# Antibody Fv design against a winged helix-turn-helix domain-containing protein from Streptosporangiaceae

Target: MSVGLDYDETRPKWRQVYAHVKERIRSGELPPRSKVSEHRLVAEYGVVRDTVRKALRALREDGYVYTEHGIGSFVAEENAWPDD

Starting Fv, with VH and VL each numbered sequentially: VH: EVQLVQSGAEVKKPGESLKISCKGSGYTSTSGITGWVRQMPGKGLEWMGVIFSFSLTTRYSPSFQGQVTISADKSISTAYLQWSSLKASDTAMYYCARAERYYDGSGSSYAFDVWGKGTTVTVSS VL: QSVLTQPPSASGTPGQRVTISCSGSSSNLGSDRVYWYQQLPGTAPKLFIYRGSERASGVPDRFSGSKSGTSASLAISGLRSEDEADYYCAARENAVTPGVFGTGTKVTVL

A model of the two together, with the target as the first chain:
């Protein structure tokens, strides 16, 4: 089973998850308005929920993800993404 | 250095199935995008579709949706292109191409900068 | 189905400038970056220009790309015999990866 990343143990996992999800968004693997689920990310990345929550918080703060209260979190439209 | 090695030339008859492969080496991440391109004899390049290595999500160009199957085996860094029933019109060169996920820039596209040498498929009765 | 249209051929003598056009629509070139690929006879395509104007590693500076509105252009200055190849533009359609290729232009060095 291929679970998670080849994590660098000297750096926080949540930063590595953040960076990887960002690339999936920018590549179109996770297109705008698609749902971003904590449960699915926990399973895909093989990390604890708090790690995913930290990464999602950073993604939201940077404009890659938005949350509709009571509905869920979603990939933001491309015009909301920061310049790299 | 990222490299792609494609399976050998195929000579088939109409109605037969076929699965060709594209084995990668030297990948710098657990992710990336592998695409398949068709080039019919004397014609241009056509994107057929892509597969995202991390999630195994596939995206097909509209004219190829339902015509072929793209898949991958992540454990051996290999992508596949498959037909259930070949037609004479499937006679073409098939290239695989790779984009690593570490594309930097403001665009939302990947640069497909690594290509296999191609697999010739000939379908004739 | 969207198409990126290129002239089927272009030619020049050594040292001349050859320009290849790529015509699209708002759903591809109007909203996305253009890429250019060179395909030498009998070989796989090679990425030459990415992100509209960036040259790939090893690509001579006599190759340049530009884009305006729904059109893009590849220019080859100082044409050389080794530039004889097919050239394809490419862009995403409605942000869908991998997008579409242009119809291709055969460049002939006279």

Every structure and binding outcome here comes from computation, not from experiment.

## 1. VH S108T and VL R92Y

The candidate with VH S108T and VL R92Y shows a large predicted loss in affinity. In the starting design, which serves as the reference, VH Ser108 only grazes target Arg26, and VL Arg92 has no stable partner. The candidate cannot be placed reliably on the target. Both substitutions add bulk near the backbone, but the sparse original contacts do not explain the loss.

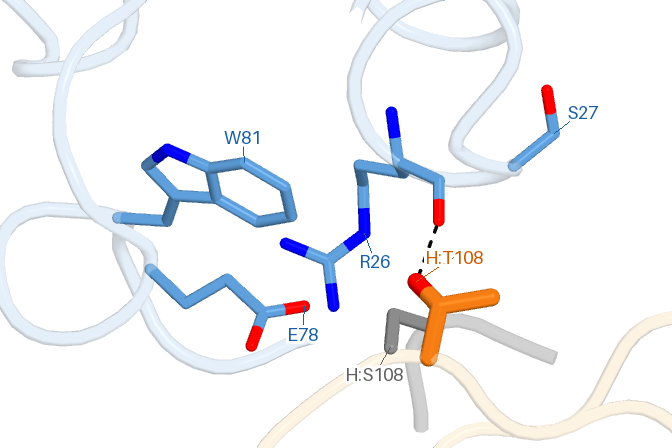
VH S108T near target Arg26, Ser27, Glu78 and Trp81, with the old side chain in gray, the new one in orange and target residues in blue. Only one of the repeated predictions is pictured each time, with dashes for its possible hydrogen bonds; the text follows the consensus of the predictions, so the two can differ.

## 2. VH S31D and I33S

Computationally, the binder carrying VH S31D and I33S binds far less favorably than the reference. VH Ser31 in CDR-H1 rests against target His20 and hydrogen-bonds to it, while VH Ile33 brushes target Ser27. No trustworthy pose emerges for the candidate. Aspartate may suit this acid-rich surface poorly, or losing isoleucine may loosen the loop. The reference is kept.

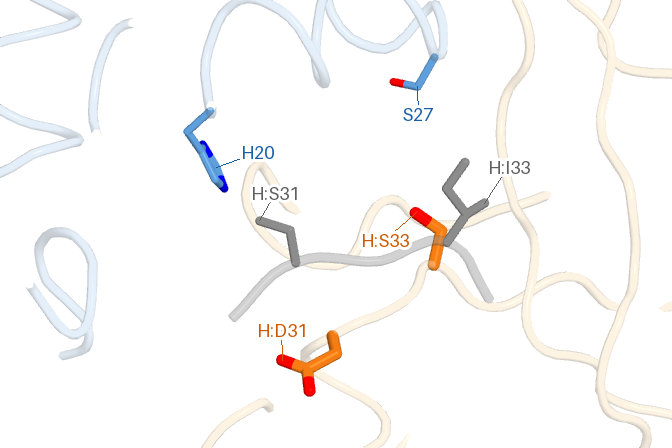
VH S31D and I33S, overlaid on the reference pose, near target His20 and Ser27.

## 3. VH F52Y and S106D

For VH F52Y with S106D, the predicted consequence for complex formation is a severe loss. VH Phe52 in CDR-H2 lies against target Ser27 and Glu29, and VH Ser106 in CDR-H3 has no lasting contact. The candidate's binding mode is uncertain. The added hydroxyl may not fit, or the new negative charge may be repelled; the pairing leaves both possibilities open.

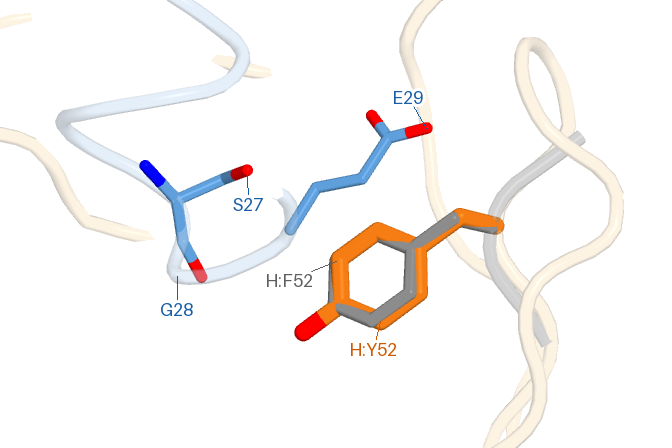
VH F52Y, overlaid on the reference pose, near target Ser27, Gly28 and Glu29.

## 4. VH F52L

VH F52L is likely a major setback. This substitution alone is enough to leave the Fv without a dependable pose. Leucine remains hydrophobic but lacks the flat ring that lies against target Ser27 and Glu29, which suggests that shape matters here beyond hydrophobicity. VH Phe52 stays.

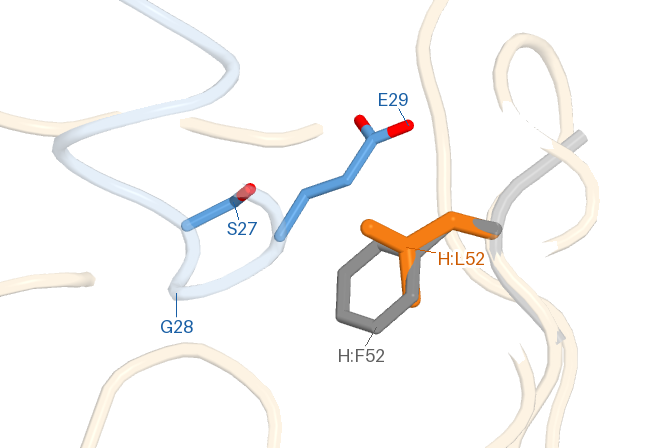
VH F52L, superimposed on the reference pose, beside target Ser27, Gly28 and Glu29.

## 5. VH S31Y and S55Q

With VH S31Y and S55Q, predicted affinity drops sharply. In the reference, VH Ser31 hydrogen-bonds to target His20 and VH Ser55 to target Glu29. The candidate has no well-defined placement. Both replacements can still form hydrogen bonds, but their longer reach may overshoot partners that serine meets at close range. The starting design remains the reference.

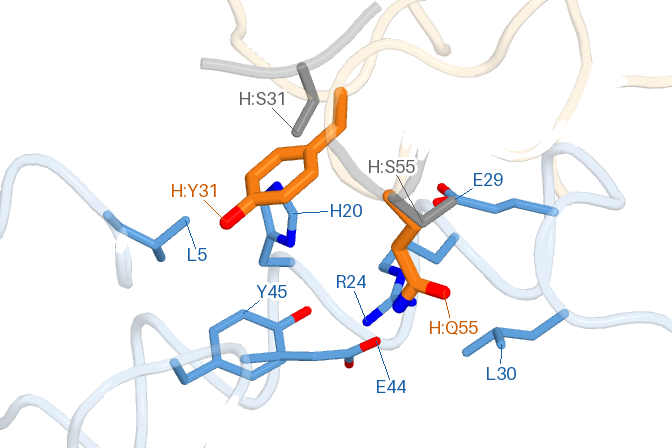
VH S31Y and S55Q, overlaid on the reference pose, with target residues including His20, Arg24 and Glu29.

## 6. VH Y110P

The binder carrying VH Y110P is computed to bind more favorably than the reference. VH Tyr110 in CDR-H3 leans on target Ser27, whereas proline only skims it. Less contact does not itself explain a gain; removing the large ring may let the loop settle better against the target. This candidate becomes the reference.

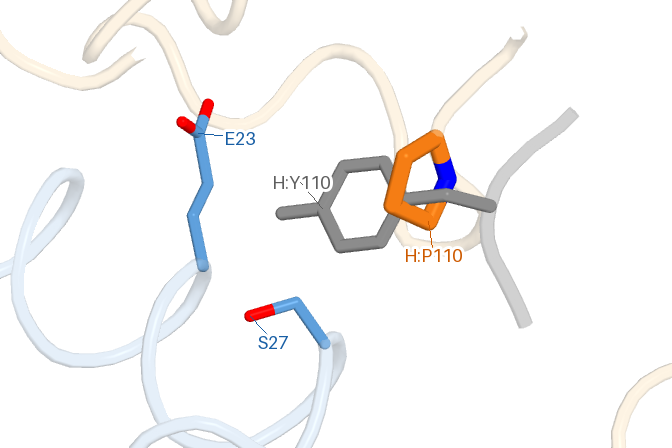
VH Y110P near target Glu23 and Ser27.

## 7. VH G105L and VL N94V

VH G105L with VL N94V makes no appreciable difference to predicted complex formation. VH Gly105 grazes target Lys22 and Glu23, and leucine finds no regular partner. In CDR-L3, VL Asn94 just reaches target Glu78, while valine nestles against target Glu78 and Trp81. The extra packing brings no net benefit in this pairing, so neither substitution is retained.

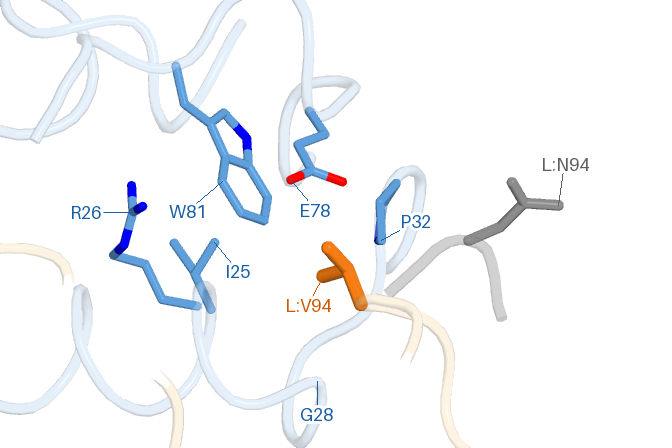
VL N94V, with the reference binder overlaid on the new pose, near target Arg26, Pro32, Glu78 and Trp81.

## 8. VH R101F and Y103L

Together, VH R101F and Y103L are likely an improvement. In the current reference, VH Arg101 hydrogen-bonds to target Ser27 and the Glu23 backbone, lies against target Arg24 and forms a salt bridge with target Glu29. Phenylalanine trades the polar bonds for broad packing across target His20, Glu23, Arg24 and Ser27.

VH Tyr103 contacts target Leu5, Gln16 and His20, with hydrogen bonds to target Gln16 and the Asp6 backbone. Leucine keeps the packing against target Leu5 and His20, and its backbone bonds to target Arg11. Elsewhere, VL Arg33 gains contact with target Trp81.

Nonpolar side chains plausibly cover this helix face without the cost of stripping water from polar groups. The individual contributions are unresolved, and both substitutions enter the new reference.

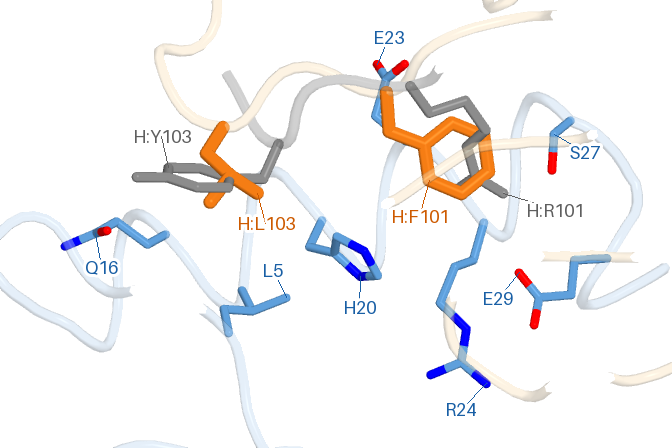
VH R101F and Y103L with target Leu5, Gln16, His20, Glu23, Arg24, Ser27 and Glu29.

## 9. VH P110E

VH P110E gives essentially no change in predicted affinity. In the present reference, VH Pro110 sits against target Glu23, Arg26 and Ser27. Glutamate gives up that packing and approaches the like-charged target Asp84, while VH Ser109 gains packing and a hydrogen bond with target Glu23. These effects may offset one another. Proline is kept, though it appears dispensable.

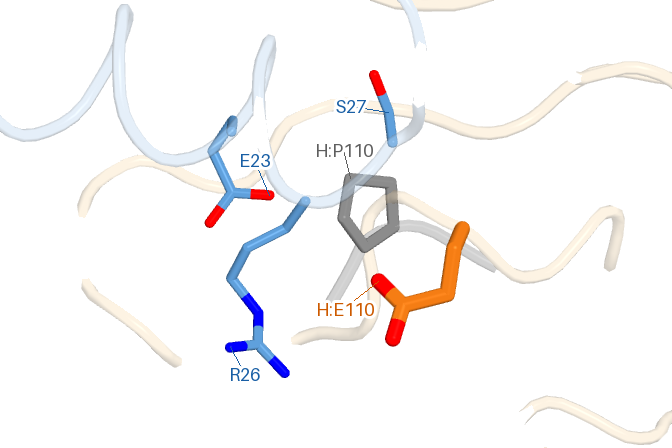
VH P110E near target Glu23, Arg26 and Ser27.

## 10. VH F101L

In the calculations, the binder carrying VH F101L binds less favorably than the reference. Phenylalanine spans target His20, Glu23, Arg24 and Ser27, but leucine holds only Ser27. The backbone bond from VH Leu103 to target Arg11 also disappears, although VH Phe52 gains contact with target Gly28. Leucine seems too small to cover the patch, and VH Phe101 stays.

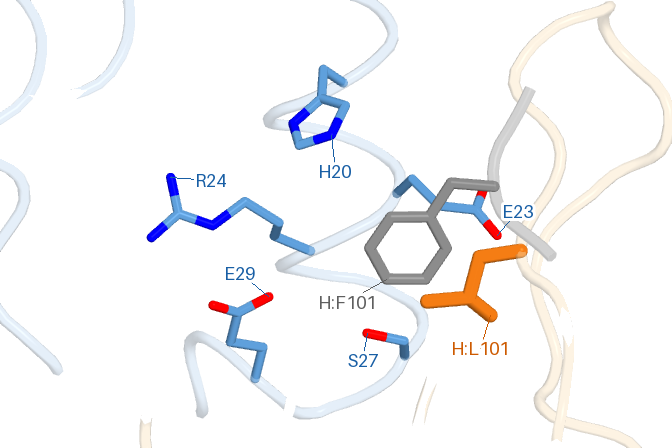
VH F101L among target His20, Glu23, Arg24, Ser27 and Glu29.

## 11. VH F54Y and L103G

The modelled effect of VH F54Y with L103G on complex formation is a large loss. VH Phe54 in CDR-H2 packs among target Leu5, His20, Arg24, Glu44 and Tyr45. Tyrosine hydrogen-bonds to the target Glu44 backbone but no longer packs against Leu5 or Glu44. VH Gly103 merely brushes target Glu23, giving up leucine's contacts with target Leu5, His20 and Arg11.

The pose shifts, separating VH Phe101 from target Arg24 and bringing VH Asp104 near the like-charged target Glu23. Lost hydrophobic coverage is a plausible cause, but neither substitution can be singled out, and neither is kept.

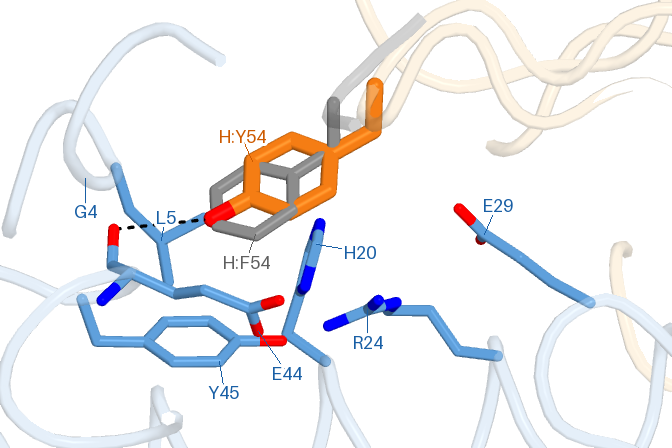
VH F54Y with target residues including Leu5, His20, Arg24, Glu44 and Tyr45.

## 12. VL E93V and A95Q

VL E93V with A95Q is likely a step forward. In CDR-L3, VL Ala95 touches target Pro32, while the longer glutamine lies along target Glu78 and hydrogen-bonds to it. Neither glutamate nor valine at VL position 93 has a persistent contact. VL Arg33 loses its contact with target Trp81, and VL Arg92 its bond to the target Ser27 backbone.

The new hydrogen bond may help, as may removing a negative charge from a binder facing an acidic surface. The pair is carried forward as the reference.

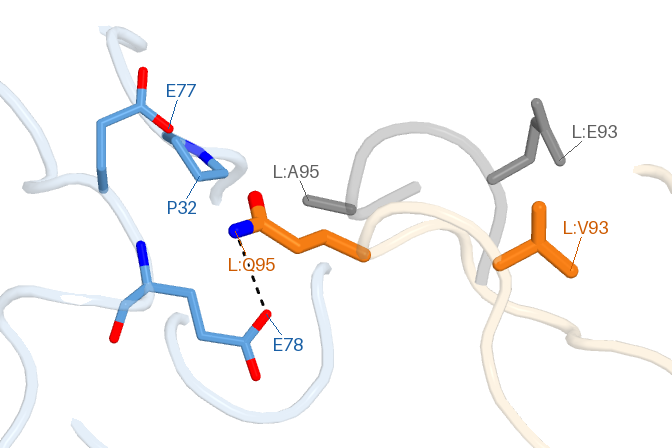
VL E93V and A95Q near target Pro32, Glu77 and Glu78.

## 13. VH G107M and P110S

Predicted affinity is about the same with VH G107M and P110S. VH Gly107 skims target Glu23 and VH Pro110 rests on target Ser27; neither replacement engages the target consistently. VH Ser109 gains a hydrogen bond to target Glu23 as VH Tyr102 loses its backbone bond there. VH Phe54 and Leu103 leave target Leu5, and VH Leu103 meets target Ala19. Contacts seem to be reshuffled without net benefit, so the reference stands.

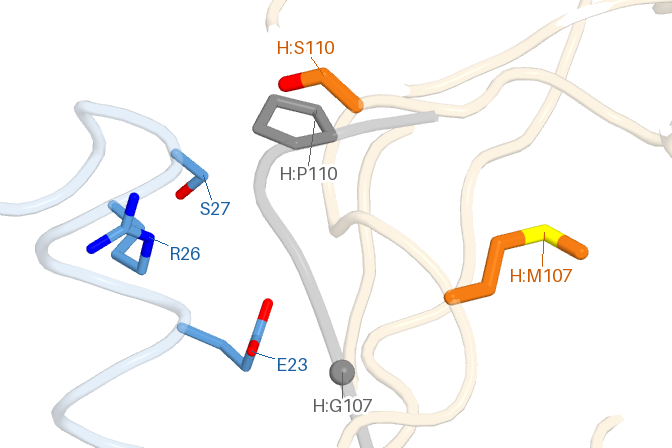
VH G107M and P110S near target Glu23, Arg26 and Ser27.

## 14. VH F54Y and F101V

The binder carrying VH F54Y and F101V is expected to bind much less favorably than the reference. VH Tyr54 keeps most of phenylalanine's neighbors but loses target Tyr45. VH Val101 only grazes target Glu23, vacating the patch the ring covers. The backbone bonds from VH Tyr102 to target Glu23 and from VH Leu103 to target Arg11 vanish, as does the bond from VH Arg59 to the target Gly28 backbone.

The result fits the earlier loss with leucine at VH position 101, although F54Y may also contribute. Both phenylalanines are retained.

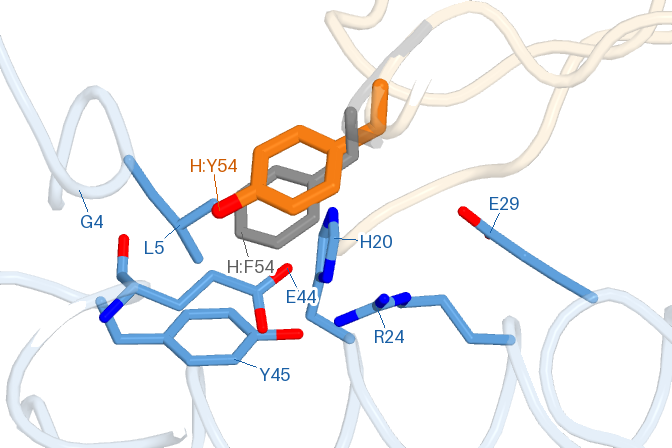
VH F54Y beside target Leu5, His20, Arg24, Glu44 and Tyr45.

## 15. VL R92V

For VL R92V, the computed effect on complex formation is negligible. VL Arg92 hydrogen-bonds to the target Arg26 backbone, and valine makes no sustained contact. Meanwhile, VL Ser31 gains a hydrogen bond to target Glu78, and VL Arg33 moves away from the like-charged target Arg26 and touches target Trp81. These adjustments may compensate for the lost bond. The reference keeps its arginine.

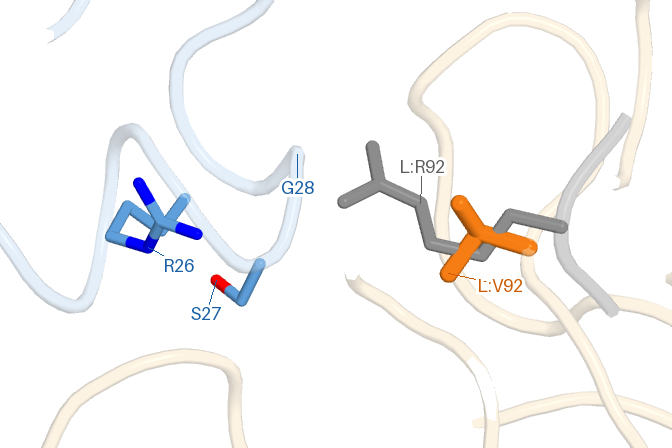
VL R92V near target Arg26, Ser27 and Gly28.

## 16. VH P110L

VH P110L is likely a wash. Leucine rests on target Ser27 as proline does. VH Ser109 gains hydrogen bonding to target Glu23, while VH Tyr102 loses its bond there and VL Gln95 its bond to target Glu78. Tolerance of such different side chains suggests that the earlier gain owes more to removing tyrosine than to proline's rigidity. The reference is unchanged.

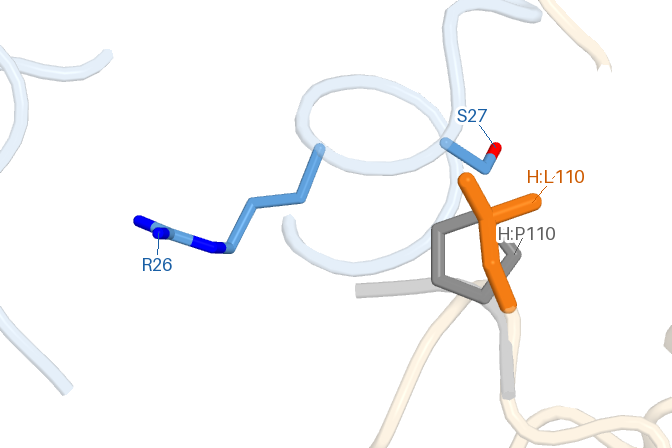
VH P110L beside target Arg26 and Ser27.

## 17. VH F101M

VH F101M lowers predicted affinity. Methionine keeps contact with target Glu23 and Arg24 but misses target His20 and Ser27. VH Ser31 also stops packing against target His20, and the bonds from VH Arg59 to target Gly28 and from VH Tyr102 to target Glu23 are lost. Like leucine, this flexible chain apparently cannot match the breadth of a ring, so VH Phe101 stays.

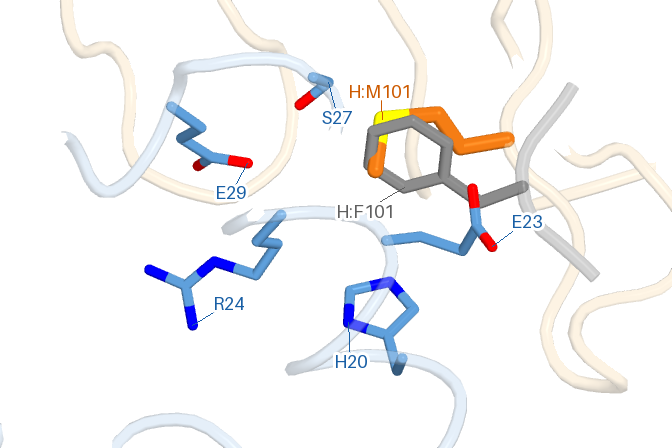
VH F101M among target His20, Glu23, Arg24, Ser27 and Glu29.

## 18. VH F54D and P110S

Computationally, the binder carrying VH F54D and P110S fares far worse than the reference. The candidate has no credible pose to compare with the packing of VH Phe54 among target Leu5, His20, Arg24, Glu44 and Tyr45, or of VH Pro110 against target Ser27. Since P110S is tolerated in candidate 13, F54D is the likelier cause: it would strip a ring from a snug site and put a negative charge near target Glu44. Neither substitution is kept.

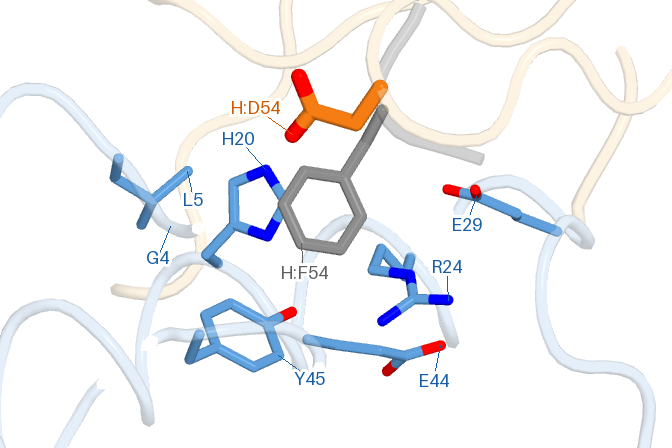
VH F54D, overlaid on the reference pose, near target Leu5, His20, Arg24, Glu44 and Tyr45.

## The best design

Candidate 12 is the best overall, combining VH R101F, Y103L and Y110P with VL E93V and A95Q. It has a confidently modelled interface and is predicted to bind far better than the starting Fv.

Final sequence: VH: EVQLVQSGAEVKKPGESLKISCKGSGYTSTSGITGWVRQMPGKGLEWMGVIFSFSLTTRYSPSFQGQVTISADKSISTAYLQWSSLKASDTAMYYCARAEFYLDGSGSSPAFDVWGKGTTVTVSS VL: QSVLTQPPSASGTPGQRVTISCSGSSSNLGSDRVYWYQQLPGTAPKLFIYRGSERASGVPDRFSGSKSGTSASLAISGLRSEDEADYYCAARVNQVTPGVFGTGTKVTVL

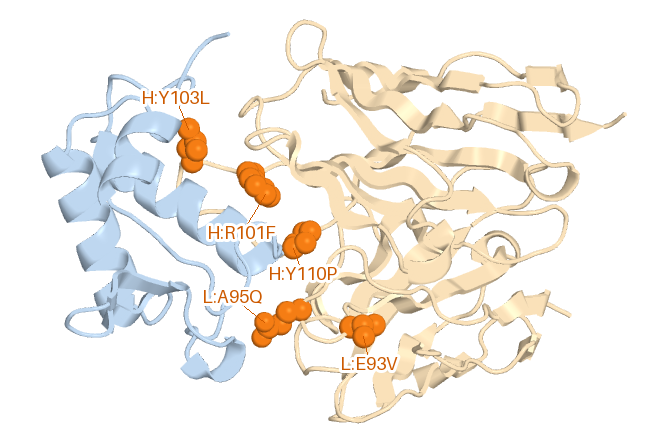
The whole final complex, with the target in pale blue, the binder in pale orange and side chains that differ from the start as orange spheres.

## What the predictions favor for this target

The predictions favor broad nonpolar coverage of the target helix running through His20, Glu23, Arg24 and Ser27. VH position 101 does best with phenylalanine, and VH Phe52 is preferred beside target Glu29. VH Phe54 and Leu103 extend the coverage toward target Leu5, with VH Phe54 also reaching target Tyr45, although neither position is varied alone.

Polar contacts surround this core. VH Ser31 and Ser55 bond to target His20 and Glu29, while VH Arg59 and VL Thr97 engage the target backbone from Ser27 to Glu29. On the acidic flank, VL Gln95 and Arg33 meet target Glu78, and VL Arg51 pairs with target Asp84. These are modelled contacts whose separate contributions are untested.

VH position 110 accepts proline, leucine, glutamate or serine, and tyrosine is less favored. VL Arg92 can give way to valine with little effect.

The predictions argue most directly against leucine at VH position 52 and against leucine or methionine at VH position 101. Paired substitutions also counsel caution with tyrosine at VH positions 52 and 54, aspartate at VH position 54, glycine at VH position 103, and replacing the small serines at VH positions 31 and 55.